# Mutational analysis of a minibinder against a DNA ligase D-like protein

The target is a DNA ligase D-like protein (predicted 3'-phosphoesterase) from Terracoccus luteus, possibly a single domain of it: MPEPARPAFVLHDHRRPTPHFDLRLEQDGVLRSWAVPRGLPTVTRDVRLAVPVADHDLDHLTYEDRHKTVADTGWWEEESADERRIVFVLHGRRGARRYALVRTDRDWILALSRFQPD

The starting minibinder has 82 residues: DKKLIKEMKELQKFYKKLSGKKSIPITSNSEEQIIDRFGETLNEMIEEIEELKDEELKDLFYKAIKAFIKLFEEAREKYENQ

Predicted starting complex, target first:
Amino acid sequence: MPEPARPAFVLHDHRRPTPHFDLRLEQDGVLRSWAVPRGLPTVTRDVRLAVPVADHDLDHLTYEDRHKTVADTGWWEEESADERRIVFVLHGRRGARRYALVRTDRDWILALSRFQPD
Amino acid sequence: DKKLIKEMKELQKFYKKLSGKKSIPITSNSEEQIIDRFGETLNEMIEEIEELKDEELKDLFYKAIKAFIKLFEEAREKYENQ
């Protein structure tokens, strides 16, 4: 029986040029990345804009400097995906949370799922 | 200011009517409560839109929701400090 992959994620708290967060998901050997200016939603009523940015090398998973720190990290799992929508669970420092990323035109929407894992 | 809150209220009424869902009272008293309900409505719409089979219609709805998220973020920022 194949074991599930455990691709990594990192959430960077990034202060330049203006304060924002970067969500980075390991996929296909790179860190697929979105800037999320207001950070990950913690309640369902907070729906976020997520702006796709350039992929990063995997070395960026632990990268920090005086303007960029690791706010959360762990592994993620894809529950479903197509070119428009990714439903996924982040297994971070404080446990597991389910999200959806949905592409509109250039930008994406990031929402906390109303249904969370046990 | 008041125009933004009015637009959010009208959108919530319209969505609830279309979806057939029972609504929380529209007569909410605080701007923060109105903004919070608008955010919950957006989350619900995102989940329900995925049930549509017509991909062009999904595209149209998600473009509209993106515009509403920008409205929501503007309203949140304006009223977070009150």

The site spans target strands carrying the hydrophobic Val47, Leu49, Val102 and Ile109, and loops carrying charged residues such as Arg38, Asp46, Arg84 and Arg114. The binder meets it with helices 2 and 3.

All structures and effects described here come from computational prediction, not experiment. Each variant mutates the parent sequence, meaning the best binder so far, and replaces it only by outperforming it.

## 1. p.Arg76Val

Binder Arg76, on helix 3, forms a salt bridge with target Asp46 and lies near target Arg45. Predicted affinity is lower with valine. The variant cannot be placed reliably, so loss of the bridge is only a plausible cause.

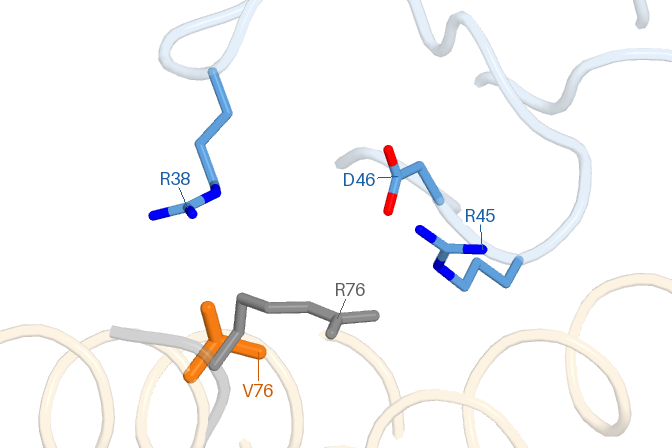
p.Arg76Val beside target Arg38, Arg45 and Asp46, with the old side chain gray, the new one orange and target residues blue. Here and below, any dashes link polar atoms that lie close in one sampled model; only those that persist from model to model count as bonds in the text.

## 2. p.Glu80Asp

Binder Glu80, on helix 3, pairs with target Arg38. Predicted affinity is essentially unchanged. The shorter aspartate makes no lasting contact, suggesting that this salt bridge is dispensable.

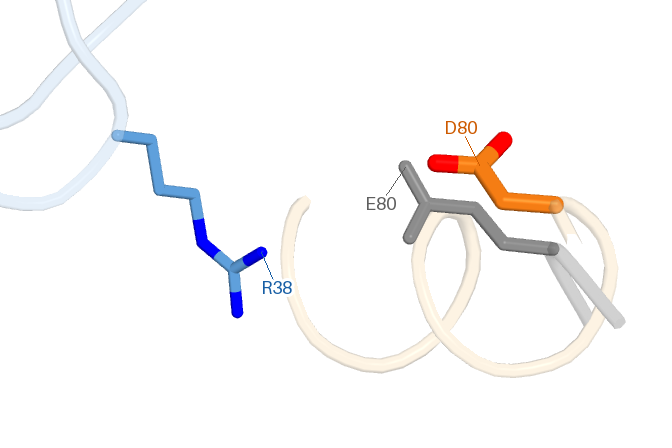
p.Glu80Asp beside target Arg38.

## 3. p.Glu50Ile, p.Leu52Val and p.Tyr62Leu

Binder Glu50 (helix 2) rests on target Arg85, and binder Tyr62 (helix 3) on target Arg84 and Val102; the binder's loop residue Leu52 has no steady partner. Predicted affinity increases, and the variant becomes the parent sequence.

The new Ile50 adds target Val102, Leu62 meets target Val102 and Thr104, and Val52 stays unengaged. Binder Leu42 and Ile46 also reach target Val47. Better hydrophobic coverage probably helps, although no single mutation can be credited.

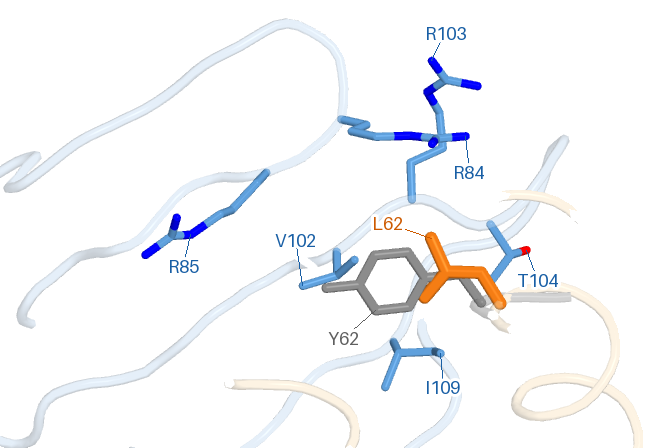
p.Tyr62Leu near target Arg84, Val102 and Thr104.

## 4. p.Glu47Asp, p.Leu62Ser and p.Lys66Arg

Binder Glu47 (helix 2) pairs with target Arg114. On helix 3, Leu62 contacts target Val102 and Thr104, while Lys66 bridges target Asp105 and Asp107. Together the mutations are predicted to weaken binding greatly. No dependable binding mode emerges; small, polar serine may leave the hydrophobic surface uncovered, but its effect is not isolated.

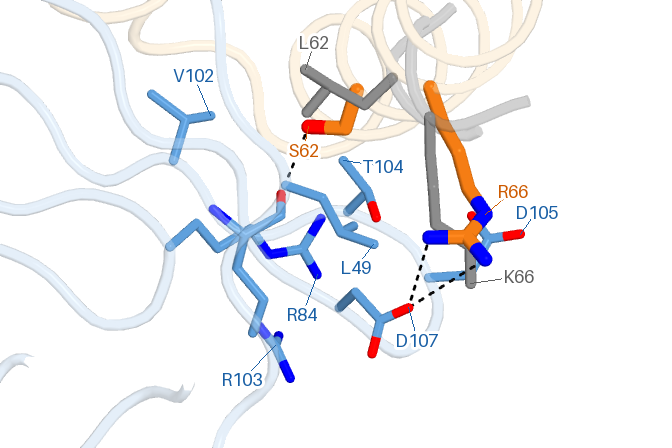
p.Lys66Arg and p.Leu62Ser near target Val102, Thr104, Asp105 and Asp107.

## 5. p.Ile69Val

Binder Ile69, on helix 3, sits against target Val47, Leu49 and Ile109. The variant performs about equally in silico and is not kept. Valine retains these partners and adds target Arg48, so the extra carbon appears unnecessary.

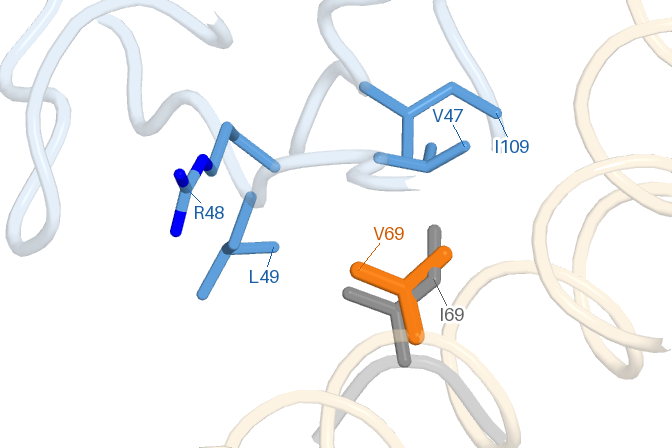
p.Ile69Val among target Val47, Arg48, Leu49 and Ile109.

## 6. p.Lys63Tyr

Binder Lys63, on helix 3, only grazes target Asp105. Predicted affinity decreases sharply. Tyrosine finds no steady partner. Losing positive charge near an acidic loop may matter, but the contacts do not explain so large an effect.

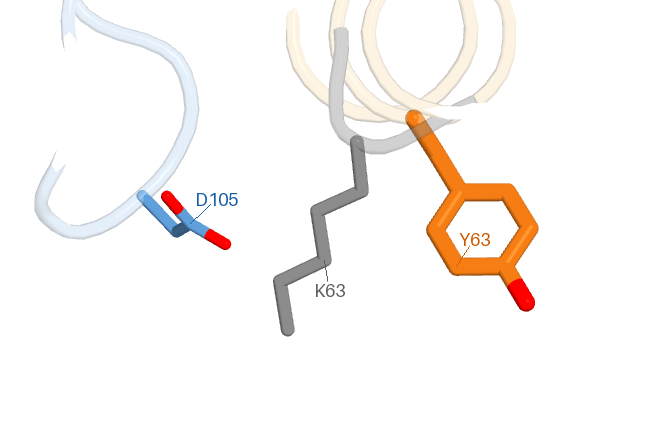
p.Lys63Tyr beside target Asp105.

## 7. p.Arg76Lys

Binder Arg76 now lies against target Arg38 while bridging to target Asp46. The mutation is predicted to destabilize the complex. Lysine loses both contacts and sits near the like-charged target Arg45, suggesting that positive charge is insufficient without the salt bridge.

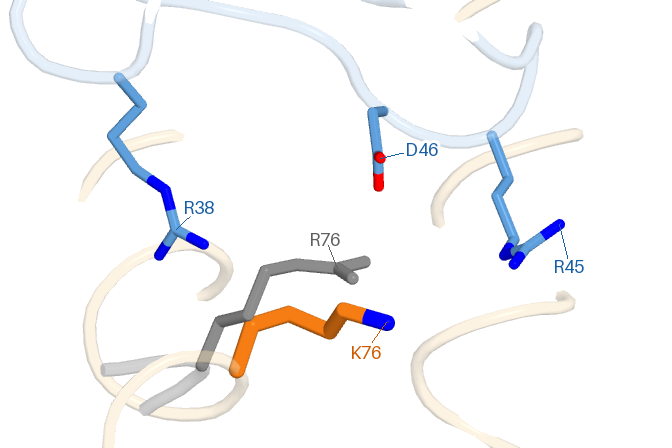
p.Arg76Lys beside target Arg38, Arg45 and Asp46.

## 8. p.Asn43Met, p.Ile50Met and p.Lys66Glu

Binder Asn43 (helix 2) hydrogen-bonds to the target backbone at Thr44 and Leu112. Binder Ile50 covers target Arg85 and Val102, and binder Lys66 pairs with target Asp105 and Asp107. The variant underperforms in silico.

Both methionines find packing partners, but the asparagine's hydrogen bonds disappear, as do those from binder Glu40 to target Thr44 and Arg45. The new Glu66 gains hydrogen bonds yet faces the aspartates with like charge. Lost bonds and repulsion could both contribute.

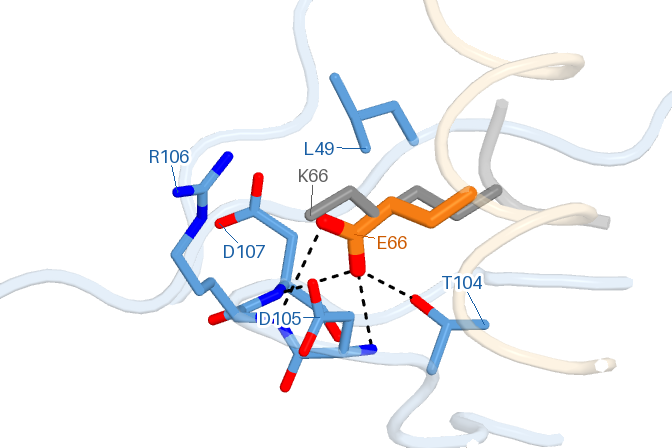
p.Lys66Glu near target Thr104, Asp105, Arg106 and Asp107.

## 9. p.Ile65Leu

Binder Ile65, on helix 3, touches target Ile109. Predicted affinity is higher with leucine, which is carried forward. It keeps that contact, while binder Ile46, Phe72 and Glu73 gain packing against target Ile109, Asp46 and Leu49, respectively. The different branching may let the helices settle more snugly.

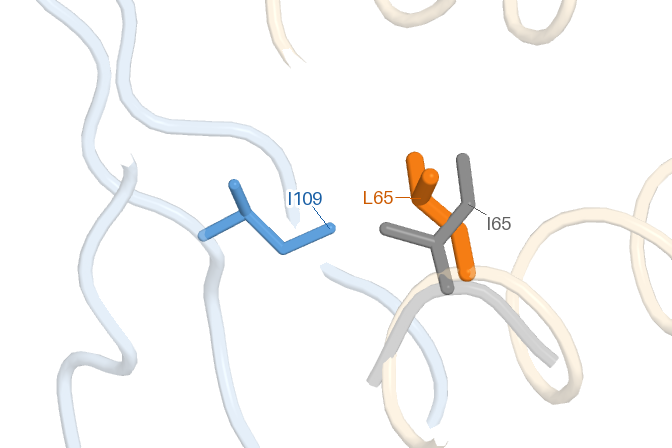
p.Ile65Leu beside target Ile109.

## 10. p.Glu40His, p.Lys70Met and p.Phe72Asn

Binder Glu40 (helix 2) hydrogen-bonds to target Thr44 and the backbone of target Arg45. On helix 3, Lys70 touches target Leu49 and Phe72 touches target Asp46. Predicted affinity is much lower. Histidine keeps the threonine bond but loses the backbone bond, and the other two positions disengage. These losses may add up.

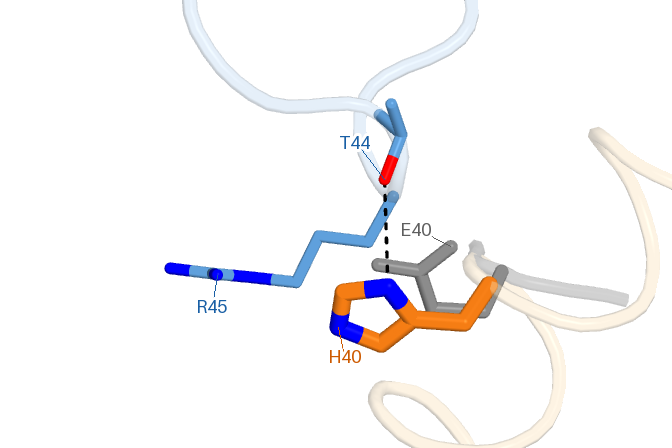
p.Glu40His beside target Thr44 and Arg45.

## 11. p.Lys58Leu

Binder Lys58, on helix 3, scarcely reaches target Arg84. Leucine is predicted to strengthen binding and enters the parent sequence. It lies against target Arg84 and Arg85, and binder Glu40 gains a salt bridge with target Arg114. Leucine probably suits the arginines' aliphatic stems while removing a positive charge from their vicinity.

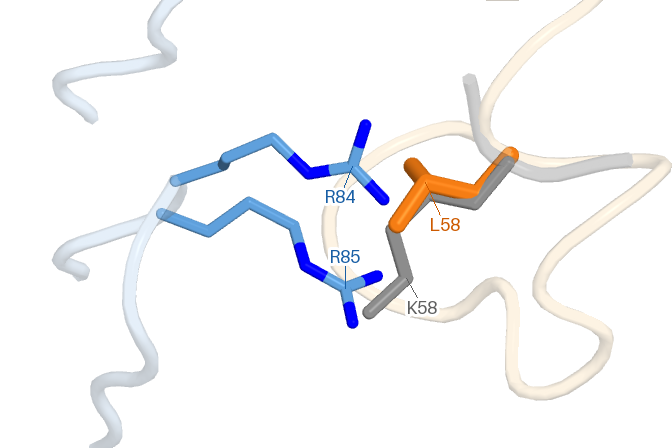
p.Lys58Leu beside target Arg84 and Arg85, with the old binder superimposed on the new pose.

## 12. p.Glu77Asp

Binder Glu77, on helix 3, has no persistent target contact. Predicted affinity stays level, and the parent sequence stands. Aspartate forms a salt bridge with target Arg38, again suggesting that pairing with this residue adds little.

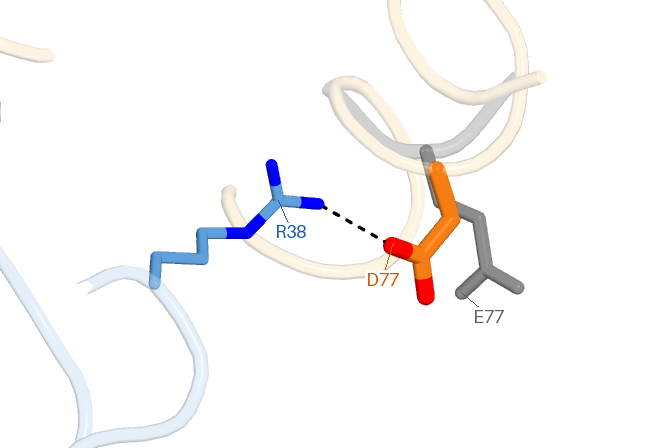
p.Glu77Asp beside target Arg38.

## 13. p.Glu47Phe, p.Ile69Val and p.Tyr79Lys

Binder Glu47 hydrogen-bonds to target Ser113 and the backbone of target Arg114. Binder Ile69 contacts target Val47 and Ile109, while binder Tyr79 (helix 3) has no steady partner. The combination is predicted to stabilize the complex, and all three mutations are retained.

The new Phe47 spreads across target Tyr99, Ala100, Ala111, Leu112 and Ser113. Binder Val69 keeps the same partners, and binder Lys79 gains none. The ring's fit on this largely nonpolar patch is the likeliest explanation, although it is not tested alone.

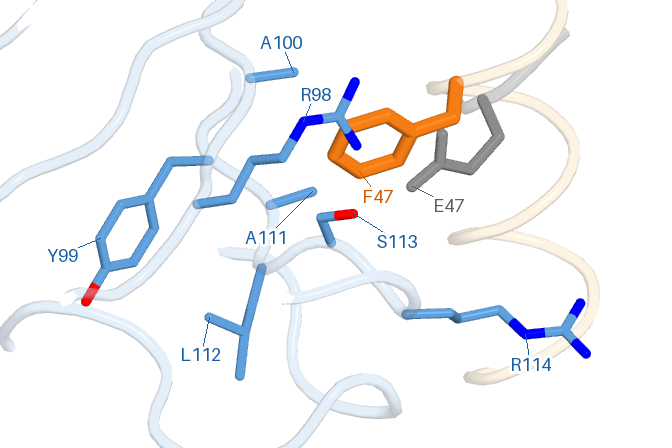
p.Glu47Phe near target Tyr99, Ala100, Ala111, Leu112, Ser113 and Arg114.

## 14. p.Glu73Asp, p.Arg76Met and p.Glu77Asp

Binder Glu73 (helix 3) touches target Arg38 and Arg48 and bonds to the backbone of target Leu49. Binder Arg76 pairs with target Asp46, and binder Glu77 now touches target Arg38. Predicted affinity decreases. Both aspartates bridge to target Arg38, apparently without offsetting the lost backbone bond and the lost pairing with target Asp46.

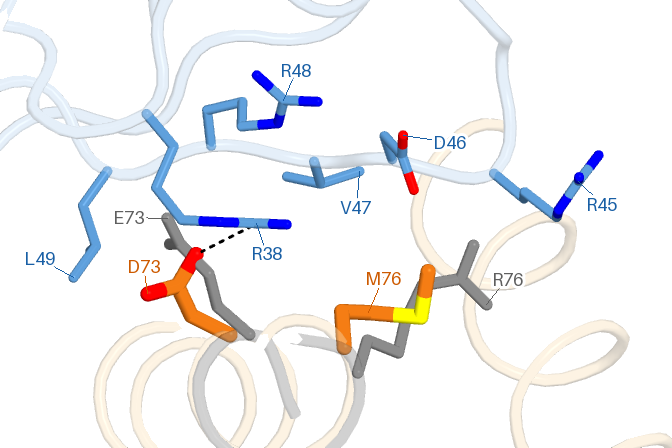
p.Glu73Asp and p.Arg76Met near target Arg38, Asp46, Arg48 and Leu49.

## 15. p.Lys22Ile, p.Glu51Lys and p.Arg76Met

The binder's loop residue Lys22 lacks a steady contact, its Glu51 (helix 2) brushes target Arg85, and its Arg76 pairs with target Asp46. This variant is predicted to weaken binding. Contacts at the first two positions are unchanged, while methionine merely skims target Arg38 and Asp46. The missing salt bridge is again the probable cause.

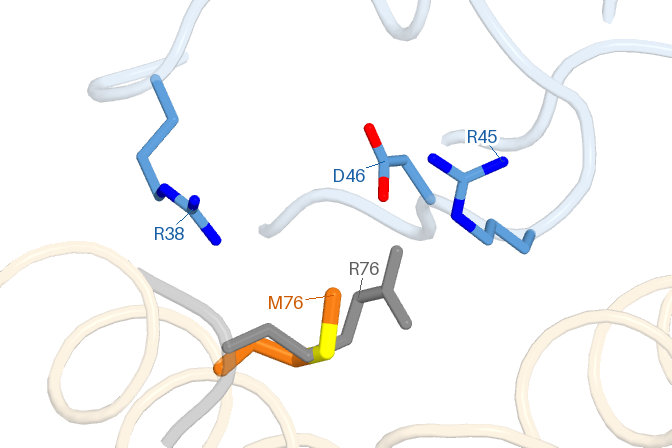
p.Arg76Met beside target Arg38, Arg45 and Asp46.

## 16. p.Ile46Val, p.Glu73Asp and p.Arg76Lys

Binder Ile46 (helix 2) covers target Val47, Val102 and Ala111. Binder Glu73 contacts target Arg38, Arg48 and Leu49, and binder Arg76 pairs with target Asp46. Predicted affinity is comparable, so the parent sequence remains.

Valine keeps only target Ala111, and aspartate bridges to target Arg38 and Arg48. Unlike in variant 7, lysine preserves the bridge to target Asp46, which may explain why it is tolerated here.

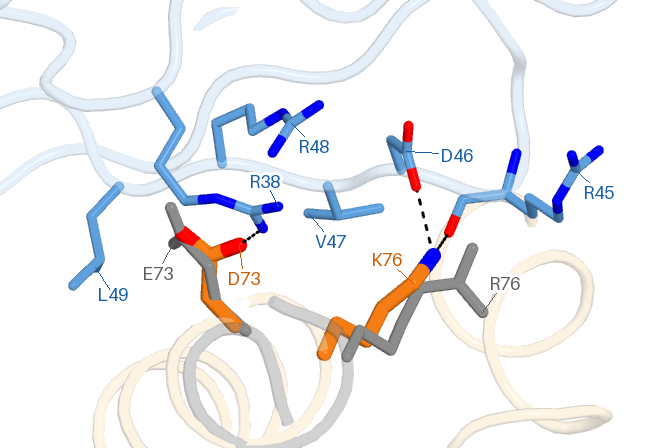
p.Glu73Asp and p.Arg76Lys near target Arg38, Arg45, Asp46 and Arg48.

## 17. p.Phe47Glu, p.Ile50Glu and p.Leu58Lys

Binder Phe47 covers the patch around target Ala100 and Ala111, binder Ile50 meets target Arg85 and Val87, and binder Leu58 rests on target Arg84 and Arg85. With the starting residues restored, predicted affinity is lower.

The glutamates bridge to target Arg114 and Arg85, while lysine hardly reaches target Arg84. Hydrogen bonds from the binder backbone to target Arg85 disappear. The new salt bridges seem worth less than these bonds and the nonpolar packing together.

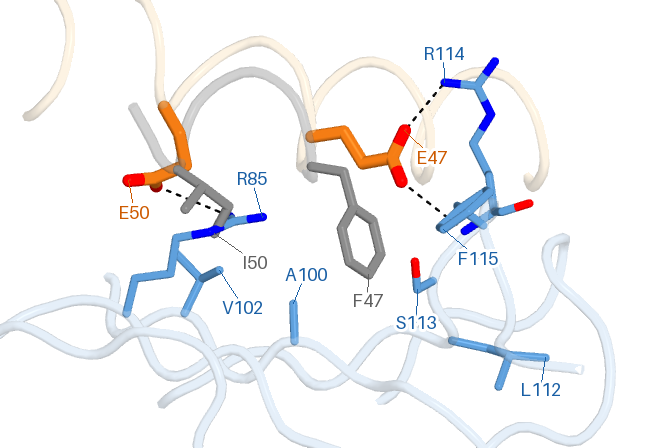
p.Phe47Glu and p.Ile50Glu near target Arg85, Ala100, Val102 and Arg114.

## 18. p.Ile46Val

Binder Ile46, which contacts target Val47, Val102 and Ala111, is now mutated alone. The variant roughly matches the parent sequence in silico and is not adopted. Valine loses only target Val47, a contact that appears expendable.

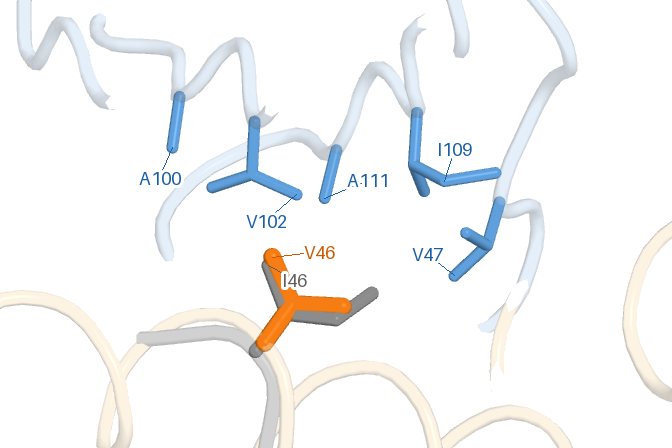
p.Ile46Val among target Val47, Val102 and Ala111.

## The final design

Variant 13 is the best overall, with much higher predicted affinity than the start and a confidently modelled interface. It carries p.Glu47Phe, p.Glu50Ile, p.Leu52Val, p.Lys58Leu, p.Tyr62Leu, p.Ile65Leu, p.Ile69Val and p.Tyr79Lys.

Its sequence is: DKKLIKEMKELQKFYKKLSGKKSIPITSNSEEQIIDRFGETLNEMIFEIIEVKDEELLDLFLKALKAFVKLFEEAREKKENQ

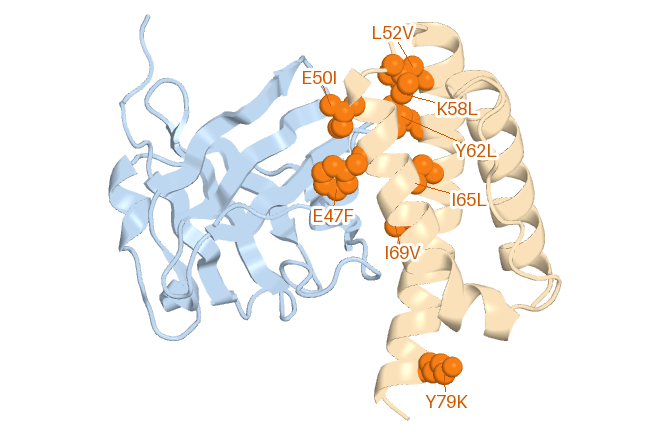
The final complex, with the target pale blue, the binder pale orange and side chains that differ from the start as orange spheres.

## What this target wants from a binder

The predictions favor nonpolar side chains over the target's strands and against its Arg84 and Arg85. Leucines at binder positions 58 and 65 each help alone, while binder Phe47, Ile50 and Leu62 are supported only in combinations. Binder positions 46 and 69 accept isoleucine or valine.

Around this core, the favored designs keep hydrogen bonds from binder Glu40 and Asn43 to target Thr44, and binder Lys63 and Lys66 near the target's acidic Asp105 loop. Binder position 76 appears to need a positive side chain that reaches target Asp46, most reliably arginine.

The predictions argue against breaking that bridge, placing tyrosine at binder position 63, or returning the nonpolar patch to charged residues. Extra salt bridges to target Arg38 bring no evident gain in predicted affinity.